The starting design is a nanobody, modelled with its three CDR loops and a few framework residues against a largely helical face of its target, a polymerase beta nucleotidyltransferase domain-containing protein from Cyanophyceae.

Target sequence (possibly a single domain): MQDKILTIAELRELSLQLLKKIPYLKMLVLFGSRATGNTNANSDWDFAVLCDEEKYNLYVQDHPLALFAIPGILGEIFKINSDNIDIIELNHCSELIAHFVARDGKVLYENQADEFEKFK

Starting nanobody: QVQLQESGGGLVQAGDSLRLSCAASGRSISNFPMGWFRQAPGKEREFVAGINSRGDRTHYADFVKGRFTISRDNVKNTVYLQMNSLKPEDTAVYYCAAELYEIIGGELEIENYWGQGTQVTVSS

The predicted pose of the binder on its target:
């Protein structure tokens, strides 16, 4: 089954569902080939997440597998195959990965309007 | 609704091995991540190991240091924790957990489920 083709605008609209349900999520960014447009139907979906660690620690008391669930949750929201989703946690990533996300990333969700600019 | 039941705990000596099982019923867990957690007396519950729905990606707490292995058998609807080289510090109640998510009526719903726990006691 091939993934649905979505524009950045459509991904941003669908990402609004995260606002109330995942309180620790500060930012969701699409990067890699699907953000740059150099992609095909078989390309992976590369997402980066930035988490509020205090809110995460409270959230996991009731949702102990929260970060393991992210690929599946995004698959449900975007109607894409979660097996093709890779998640990078920006809180604990290499400087090289952080550079690529800052350079090529397309922001899909921010809990505050300047989260991505502050990350850069 | 899913129900999770752990088994395989017991009293063992330091250096021994145990295999914990978590049988799920009521609903298939094959599409959802699973994990093991533990709670020692007077301490907060802490993460031990997690596994994605397919079973090909795993993550372990730092204290595991290669001693434990999480696995799953989606046909049997069961998750396992193989615990080797057990230490007295591993003494705790071990819990299985699952996180289920789906879109219901246009809304993302996320629920987690816990087993009742199985006691592991490691004597020196």
């Amino acid at each position: 089954m091939q993934d649905k083709i979505l524009t950045i605008a459509e991904l941003r609209e669908l990402s609004l569902q995260l606002l109330k349900k995942i309180p620790y999520l500060k930012m969701l960014v699409l990067f890699g080939s699907r953000a740059t447009g150099n992609t095909n139907a078989n390309s992976d979906w590369d997402f980066a997440v930035l988490c509020d660690e205090e809110k995460y620690n409270l959230y996991v008391q009731d949702h102990p597998l929260a970060l393991f669930a992210i690929p599946g949750i995004l698959g449900e929201i975007f109607k894409i195959n979660s097996d093709n989703i890779d998640i990078i946690e920006l809180n604990h990533c290499s400087e090289l990965i952080a550079h690529f996300v800052a350079r090529d990333g397309k922001v899909l969700y921010e809990n505050q309007a300047d989260e991505f600019e502050k990350f850069k | 609704q899913v129900q999770l039941q752990e088994s395989g705990g017991g009293l063992v000596q330091a250096g021994d091995s145990l295999r914990l099982s978590c049988a799920a019923s009521g609903r298939s867990i094959s599409n959802f991540p699973m994990g093991w957690f533990r709670q020692a007396p007077g301490k907060e519950r802490e993460f031990v190991a997690g596994i994605n729905s397919r079973g090909d990606r795993t993550h372990y707490a730092d204290f595991v240091k290669g001693r434990f292995t999480i696995s799953r058998d989606n046909v049997k609807n069961t998750v396992y924790l193989q615990m080797n080289s057990l230490k007295p510090e591993d003494t705790a109640v071990y819990y299985c957990a699952a996180e289920l998510y789906e879109i219901i009526g246009g809304e993302l719903e996320i629920e987690n489920y816990w087993g009742q726990g199985t006691q592991v006691t490691v004597s020196s």

Numbering runs sequentially along each chain, without an antibody scheme. All structures and outcomes here are computed, and none has been measured.

The binder's Pro33, Phe37, Phe47, His59 and Trp114 cover a hydrophobic patch formed by target Pro64, Leu65, Phe68 and Ala69. CDR3 stretches from target Asp62 and His63 across Ile73 to Glu76 and Lys21, while CDR2 arginines pair with target Asp83 and Asp86. Each candidate is compared with the parent sequence, the best design so far.

## Candidate 1: I51F and H59I

With I51F and H59I, predicted binding is much weaker. In the parent's CDR2, Ile51 only grazes target Phe68, while His59 lies against it. The substitutions add bulk at the first site and remove a flat ring from the second. Either could disturb the fit, but the candidate has no reliable pose to inspect.

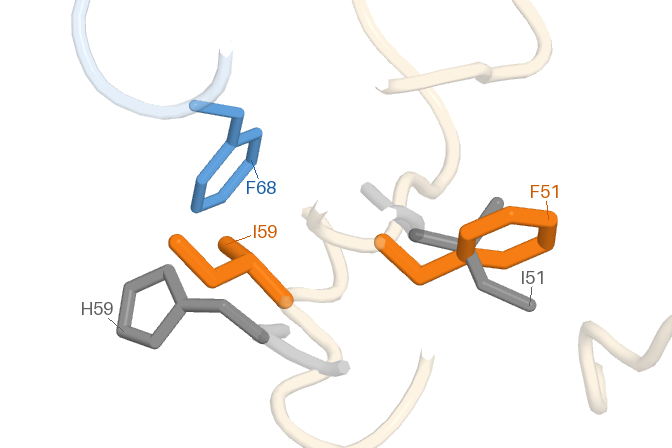
H59I and I51F near target Phe68, with old side chains gray, new ones orange and target residues blue. In every panel, a dashed line is a polar contact in that particular model; the description keeps to bonds found in a majority of the models.

## Candidate 2: I51F and Y101L

Pairing I51F with Y101L has a strongly negative predicted effect. The parent's Tyr101, in CDR3, rests on target Ala69, Gly72 and Ile73. Such small helix residues leave room for a broad ring, which leucine may replace poorly. However, the complex cannot be modelled with confidence, and Phe51 could also be responsible.

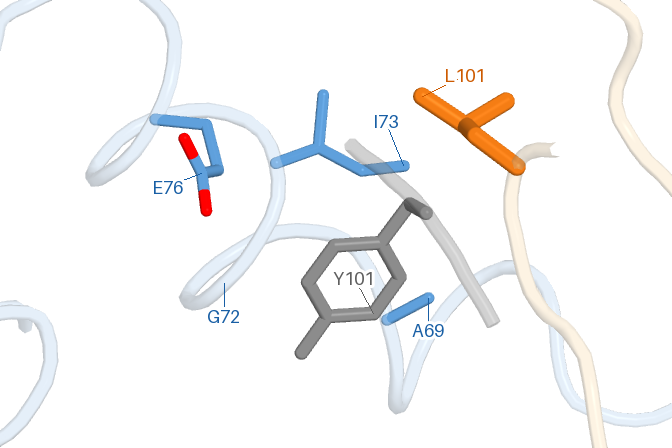
Y101L, overlaid on the parent's pose, beside target Ala69, Gly72, Ile73 and Glu76.

## Candidate 3: Y101Q and E109Y

Y101Q with E109Y comes out far behind in the prediction. Glutamine puts a polar amide where the ring covered target Ala69 and Ile73, and tyrosine cannot reproduce the salt bridge from binder Glu109 to target Lys21. Both losses plausibly matter, though no dependable pose emerges.

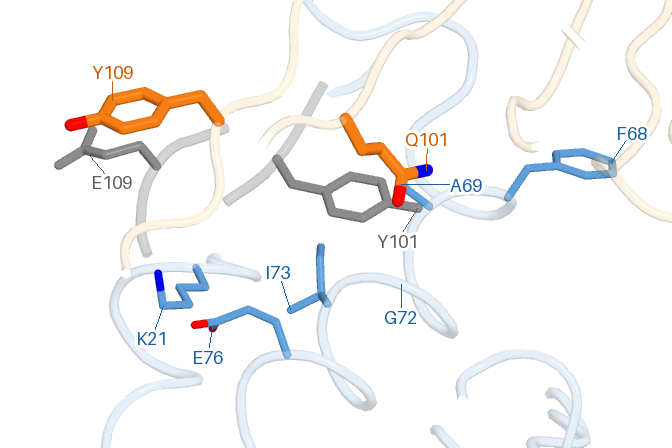
Y101Q and E109Y with target Lys21, Ala69, Gly72 and Ile73.

## Candidate 4: R57S and E99Q

The modelled interaction gets much weaker with R57S and E99Q. Serine gives up the salt bridge between binder Arg57 and target Asp86. Glu99, in CDR3, sits against target His63, Leu65 and Ala69, and glutamine keeps its shape but drops its charge. The new placement is too uncertain to separate these effects.

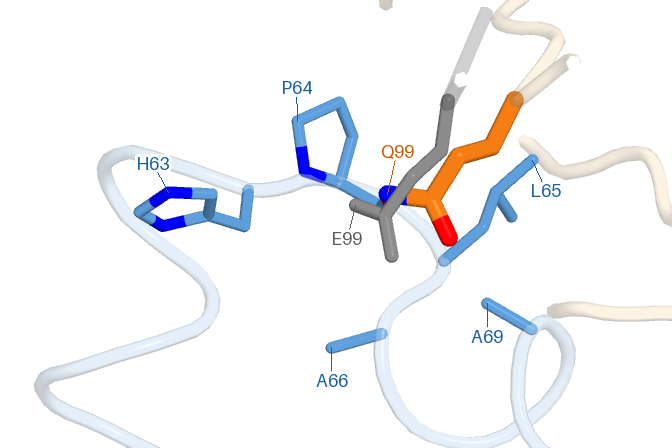
E99Q beside target His63, Leu65 and Ala69.

## Candidate 5: E99T and L108I

E99T and L108I are predicted to impair binding severely. Threonine has less reach than Glu99. The binder's Leu108 contacts target Lys21 and Ile73 and hydrogen-bonds to Lys21 through its backbone. Isoleucine branches closer to the backbone and might reshape this loop, although no trustworthy pose is available to check.

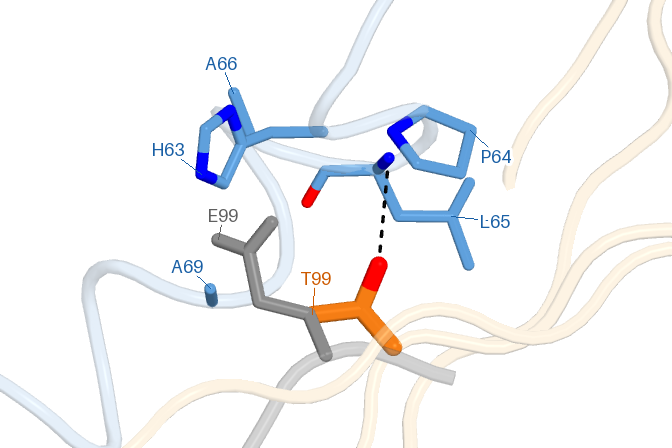
E99T near target His63, Leu65 and Ala69.

## Candidate 6: I51F and E109R

For I51F with E109R, the predicted effect is sharply negative. Arginine turns the partner of target Lys21 from negative to positive, so repulsion may replace the salt bridge. Binder Phe51 is also common to three candidates without a convincing pose, making it a suspect too.

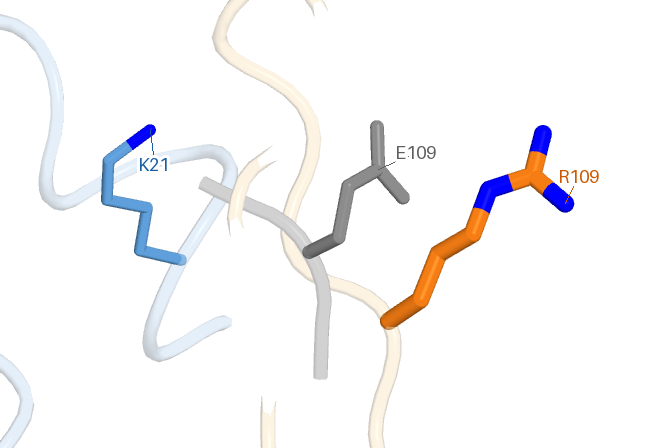
E109R with target Lys21.

## Candidate 7: G50F and I51R

Predicted binding is far weaker after G50F and I51R. Binder Gly50 and Ile51 only brush target Phe68. Two large side chains, one charged, may crowd the base of CDR2 or alter its fold, but the model finds no clear way to seat them.

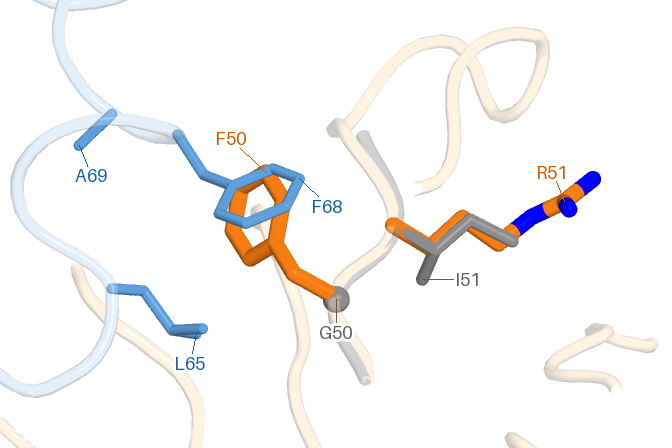
G50F and I51R, overlaid on the parent's pose, near target Leu65, Phe68 and Ala69.

## Candidate 8: E99R and L108Y

Combining E99R and L108Y leaves the design far behind in the prediction, without a reliable pose. Arginine brings length and reversed charge to the site beside target His63 and Leu65, while tyrosine enlarges the residue against target Lys21 and Ile73. Binder position 99 may need glutamate specifically, though each replacement has had a companion substitution.

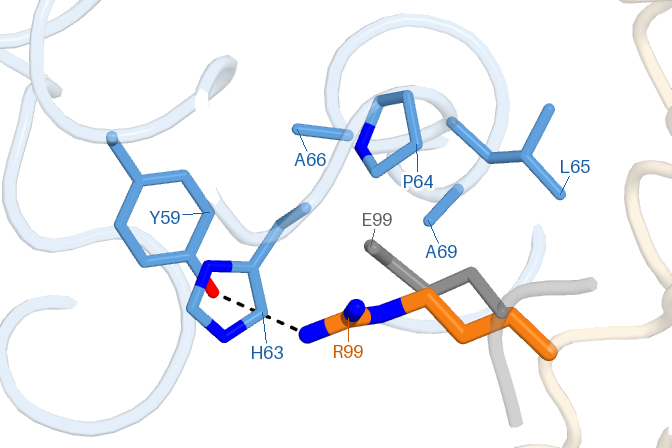
E99R among target Tyr59, His63, Pro64, Leu65 and Ala69.

## Candidate 9: I51V and N112Q

I51V and N112Q are predicted to improve binding, and this becomes the parent sequence. Binder Val51 skims target Phe68 as isoleucine did. Asn112, in CDR3, hydrogen-bonded to the target's Asp62 backbone and contacted Asp62, His63 and Pro64, whereas the longer Gln112 just brushes His63.

Elsewhere, binder Asn52 reaches target Phe68, His59 meets Leu67, and Arg54 bonds to the Asp83 backbone. Binder Pro33, Phe37 and Phe47 lose contact with Ala69, Leu65 and Phe68, respectively. The nanobody seems to shift, but these contacts do not readily explain the gain.

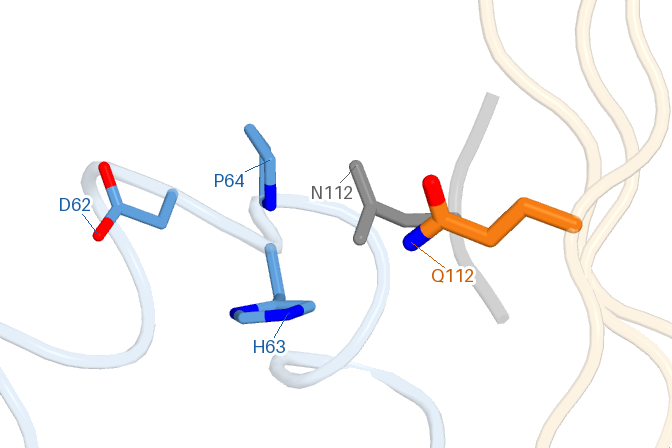
N112Q beside target Asp62, His63 and Pro64.

## Candidate 10: P33L and R54H

The modelled interaction gets stronger with P33L and R54H, and both are carried forward. In CDR1, Pro33 reached only target Phe68, while Leu33 spans Leu65, Phe68 and Ala69. Fuller coverage of this hydrophobic patch is a plausible benefit. Binder His54 stays against target Asp83, hydrogen-bonding to it where arginine bonded to its backbone.

Binder Phe37 regains target Leu65, Arg57 pairs with Asp86, and Glu99 adds Pro64. The Asn52–Phe68, His59–Leu67 and Tyr101–Gly72 contacts between binder and target disappear.

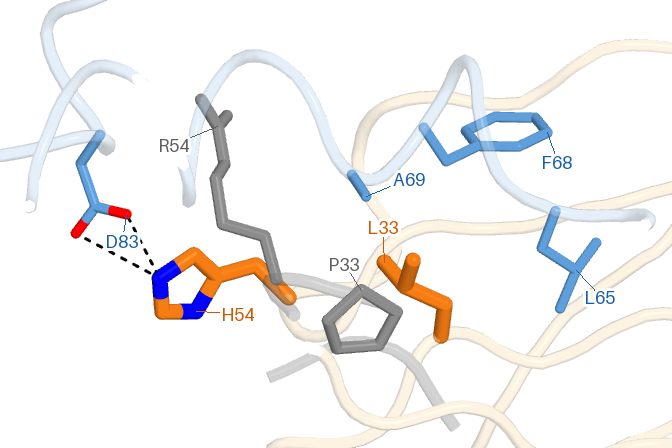
P33L and R54H with target Leu65, Phe68, Ala69 and Asp83.

## Candidate 11: S53T and R57W

S53T with R57W comes out ahead in the prediction and becomes the parent sequence. Neither serine nor threonine at binder position 53 holds a steady target contact. Arg57 made a salt bridge to target Asp86 and a hydrogen bond to the Ile85 backbone, while Trp57 lies on Phe68 and Pro71. Covering these rings may be worth more than polar bonds that compete with water, though Thr53 could contribute by shaping CDR2.

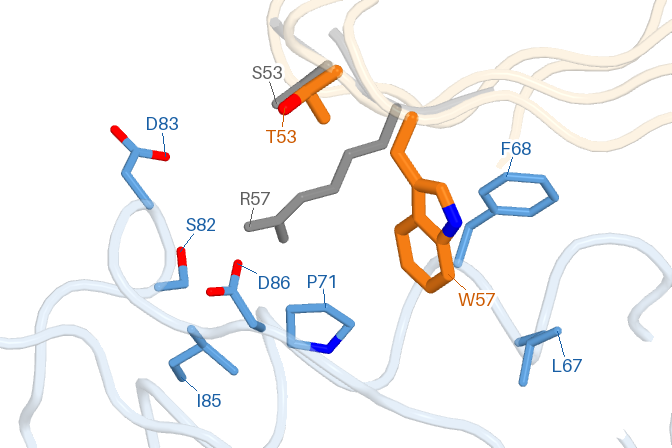
R57W and S53T near target Phe68, Pro71, Ile85 and Asp86.

## Candidate 12: L33S and N52R

L33S and N52R make predicted binding much weaker. Binder Ser33 keeps target Leu65 but loses Phe68 and Ala69. Arg52 contacts target Pro71 and hydrogen-bonds to the Ile85 backbone, where asparagine merely grazed Phe68. These additions may fail to offset the lost hydrophobic cover, or arginine may itself be unfavorable.

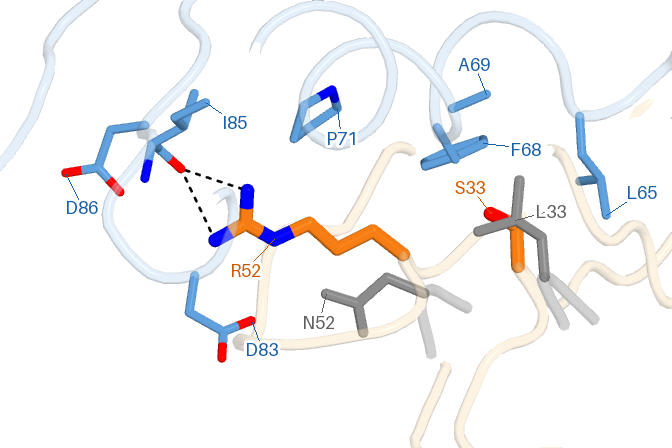
L33S and N52R with target Leu65, Phe68, Ala69, Pro71 and Ile85.

## Candidate 13: L33Y and I103M

The predicted effect of L33Y with I103M is strongly negative, leaving no dependable pose. Tyrosine may overfill leucine's place among target Leu65, Phe68 and Ala69. The parent's Ile103 contacts target Lys21 and Glu76 and bonds to Glu76 through its backbone, an arrangement that flexible methionine might support less well.

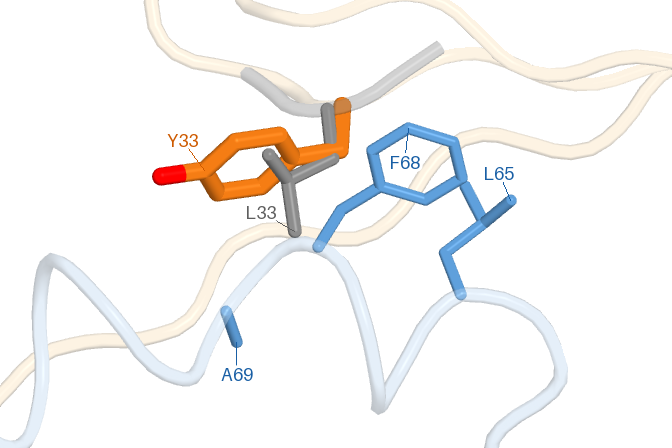
L33Y near target Leu65, Phe68 and Ala69.

## Candidate 14: G35N and H54Y

G35N plus H54Y is predicted to impair binding greatly. Binder Gly35 lies just within reach of target Leu65, so asparagine introduces polar bulk beside a hydrophobic residue. Tyrosine may be too long to reproduce the hydrogen bond from binder His54 to target Asp83. Without a credible pose, both explanations remain tentative.

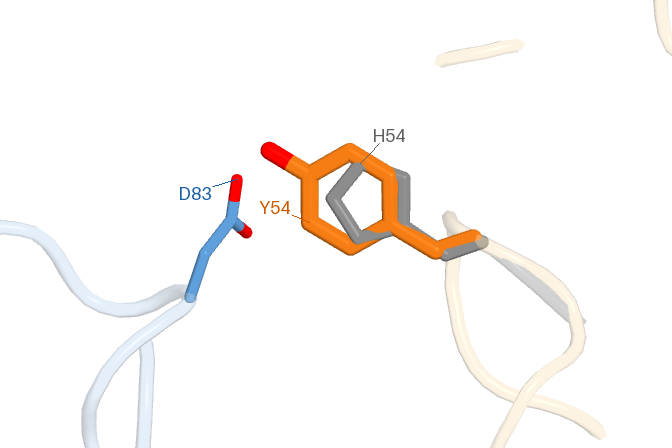
H54Y, overlaid on the parent's pose, beside target Asp83.

## Candidate 15: E102R and L108Y

With E102R and L108Y, the modelled interaction gets far weaker and the placement becomes uncertain. Binder Glu102 has only marginal contact with target Glu76, and arginine might seem the better charge match. Any such benefit goes unseen, perhaps because tyrosine fits poorly where Leu108 met target Lys21 and Ile73, as candidate 8 also hints.

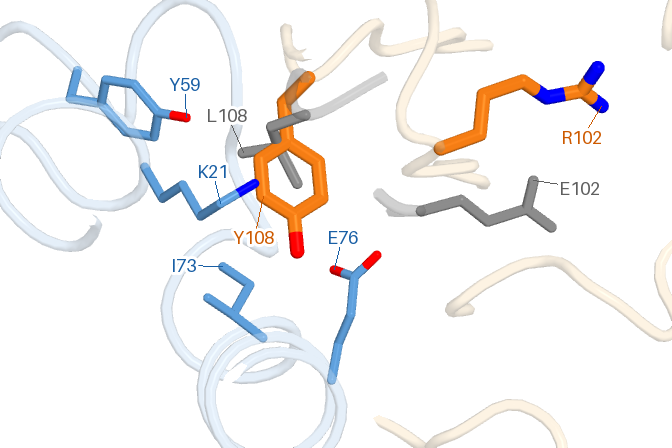
L108Y and E102R near target Lys21, Ile73 and Glu76.

## Candidate 16: H54R and Q112N

H54R and Q112N restore two starting residues and leave predicted binding essentially unchanged, so the parent stays. Binder Arg54 makes a salt bridge to target Asp83 in place of histidine's hydrogen bond. Asn112 bonds to the target's Asp62 backbone, as the parent's Gln112 now does, while binder Ile103 loses its backbone bond to target Glu76. This suggests that the earlier gains may owe more to Val51 and Leu33, though neither is tested alone.

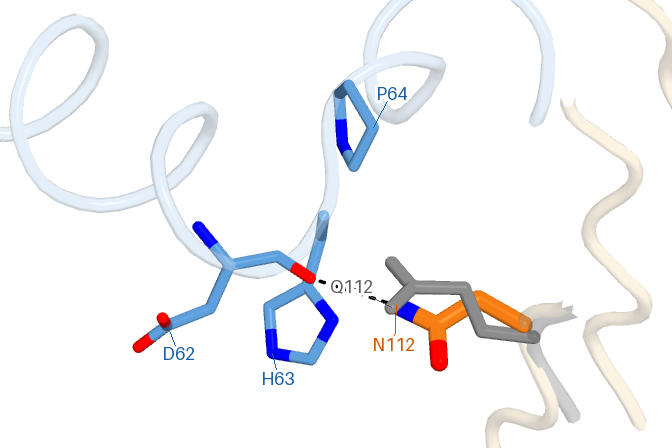
Q112N with target Asp62, His63 and Pro64.

## Candidate 17: A97E and E99Q

A97E with E99Q falls far behind in the prediction and yields no reliable pose. Binder Ala97 grazes target Leu65, so glutamate could bury a charge there. The parent's Glu99 contacts target His63, Pro64 and Leu65 and hydrogen-bonds to the Leu65 backbone. Neutral glutamine may accept that bond less well.

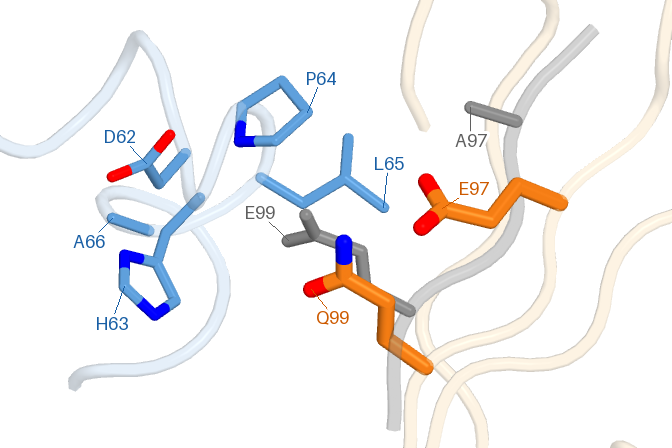
E99Q and A97E near target His63, Pro64 and Leu65.

## What the predictions favor

The best design overall is candidate 11, carrying P33L, I51V, S53T, R54H, R57W and N112Q. Its predicted binding is much stronger than the starting design's, and its interface is modelled with moderate confidence.

Final sequence: QVQLQESGGGLVQAGDSLRLSCAASGRSISNFLMGWFRQAPGKEREFVAGVNTHGDWTHYADFVKGRFTISRDNVKNTVYLQMNSLKPEDTAVYYCAAELYEIIGGELEIEQYWGQGTQVTVSS

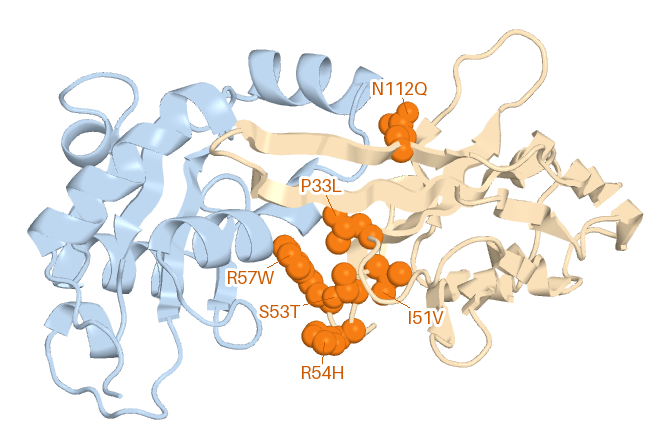
The whole final complex, with the target pale blue, the binder pale orange and side chains that differ from the start as orange spheres.

The predictions favor hydrophobic cover over target Pro64, Leu65, Phe68, Ala69 and Pro71. On the binder, that means a medium aliphatic residue such as Leu33, with rings at Phe37, Trp57, His59, Tyr101 and Trp114. Aliphatic Ile103, Leu108 and Ile110 extend the interface to target Lys21, His63, Ile73 and Glu76.

For polar contacts, the predictions favor keeping binder Glu99 at the target's Leu65 backbone. Histidine or arginine at 54 appears to suit target Asp83, and either amide at 112 reaches the Asp62 backbone. The salt bridge to Asp86 appears dispensable.

Because substitutions come in pairs, the cautions are inferences. The predictions disfavor added bulk or charge at binder positions 35, 50, 51 and 97, serine or tyrosine at 33, and replacing Glu99, Tyr101, Leu108 or Glu109.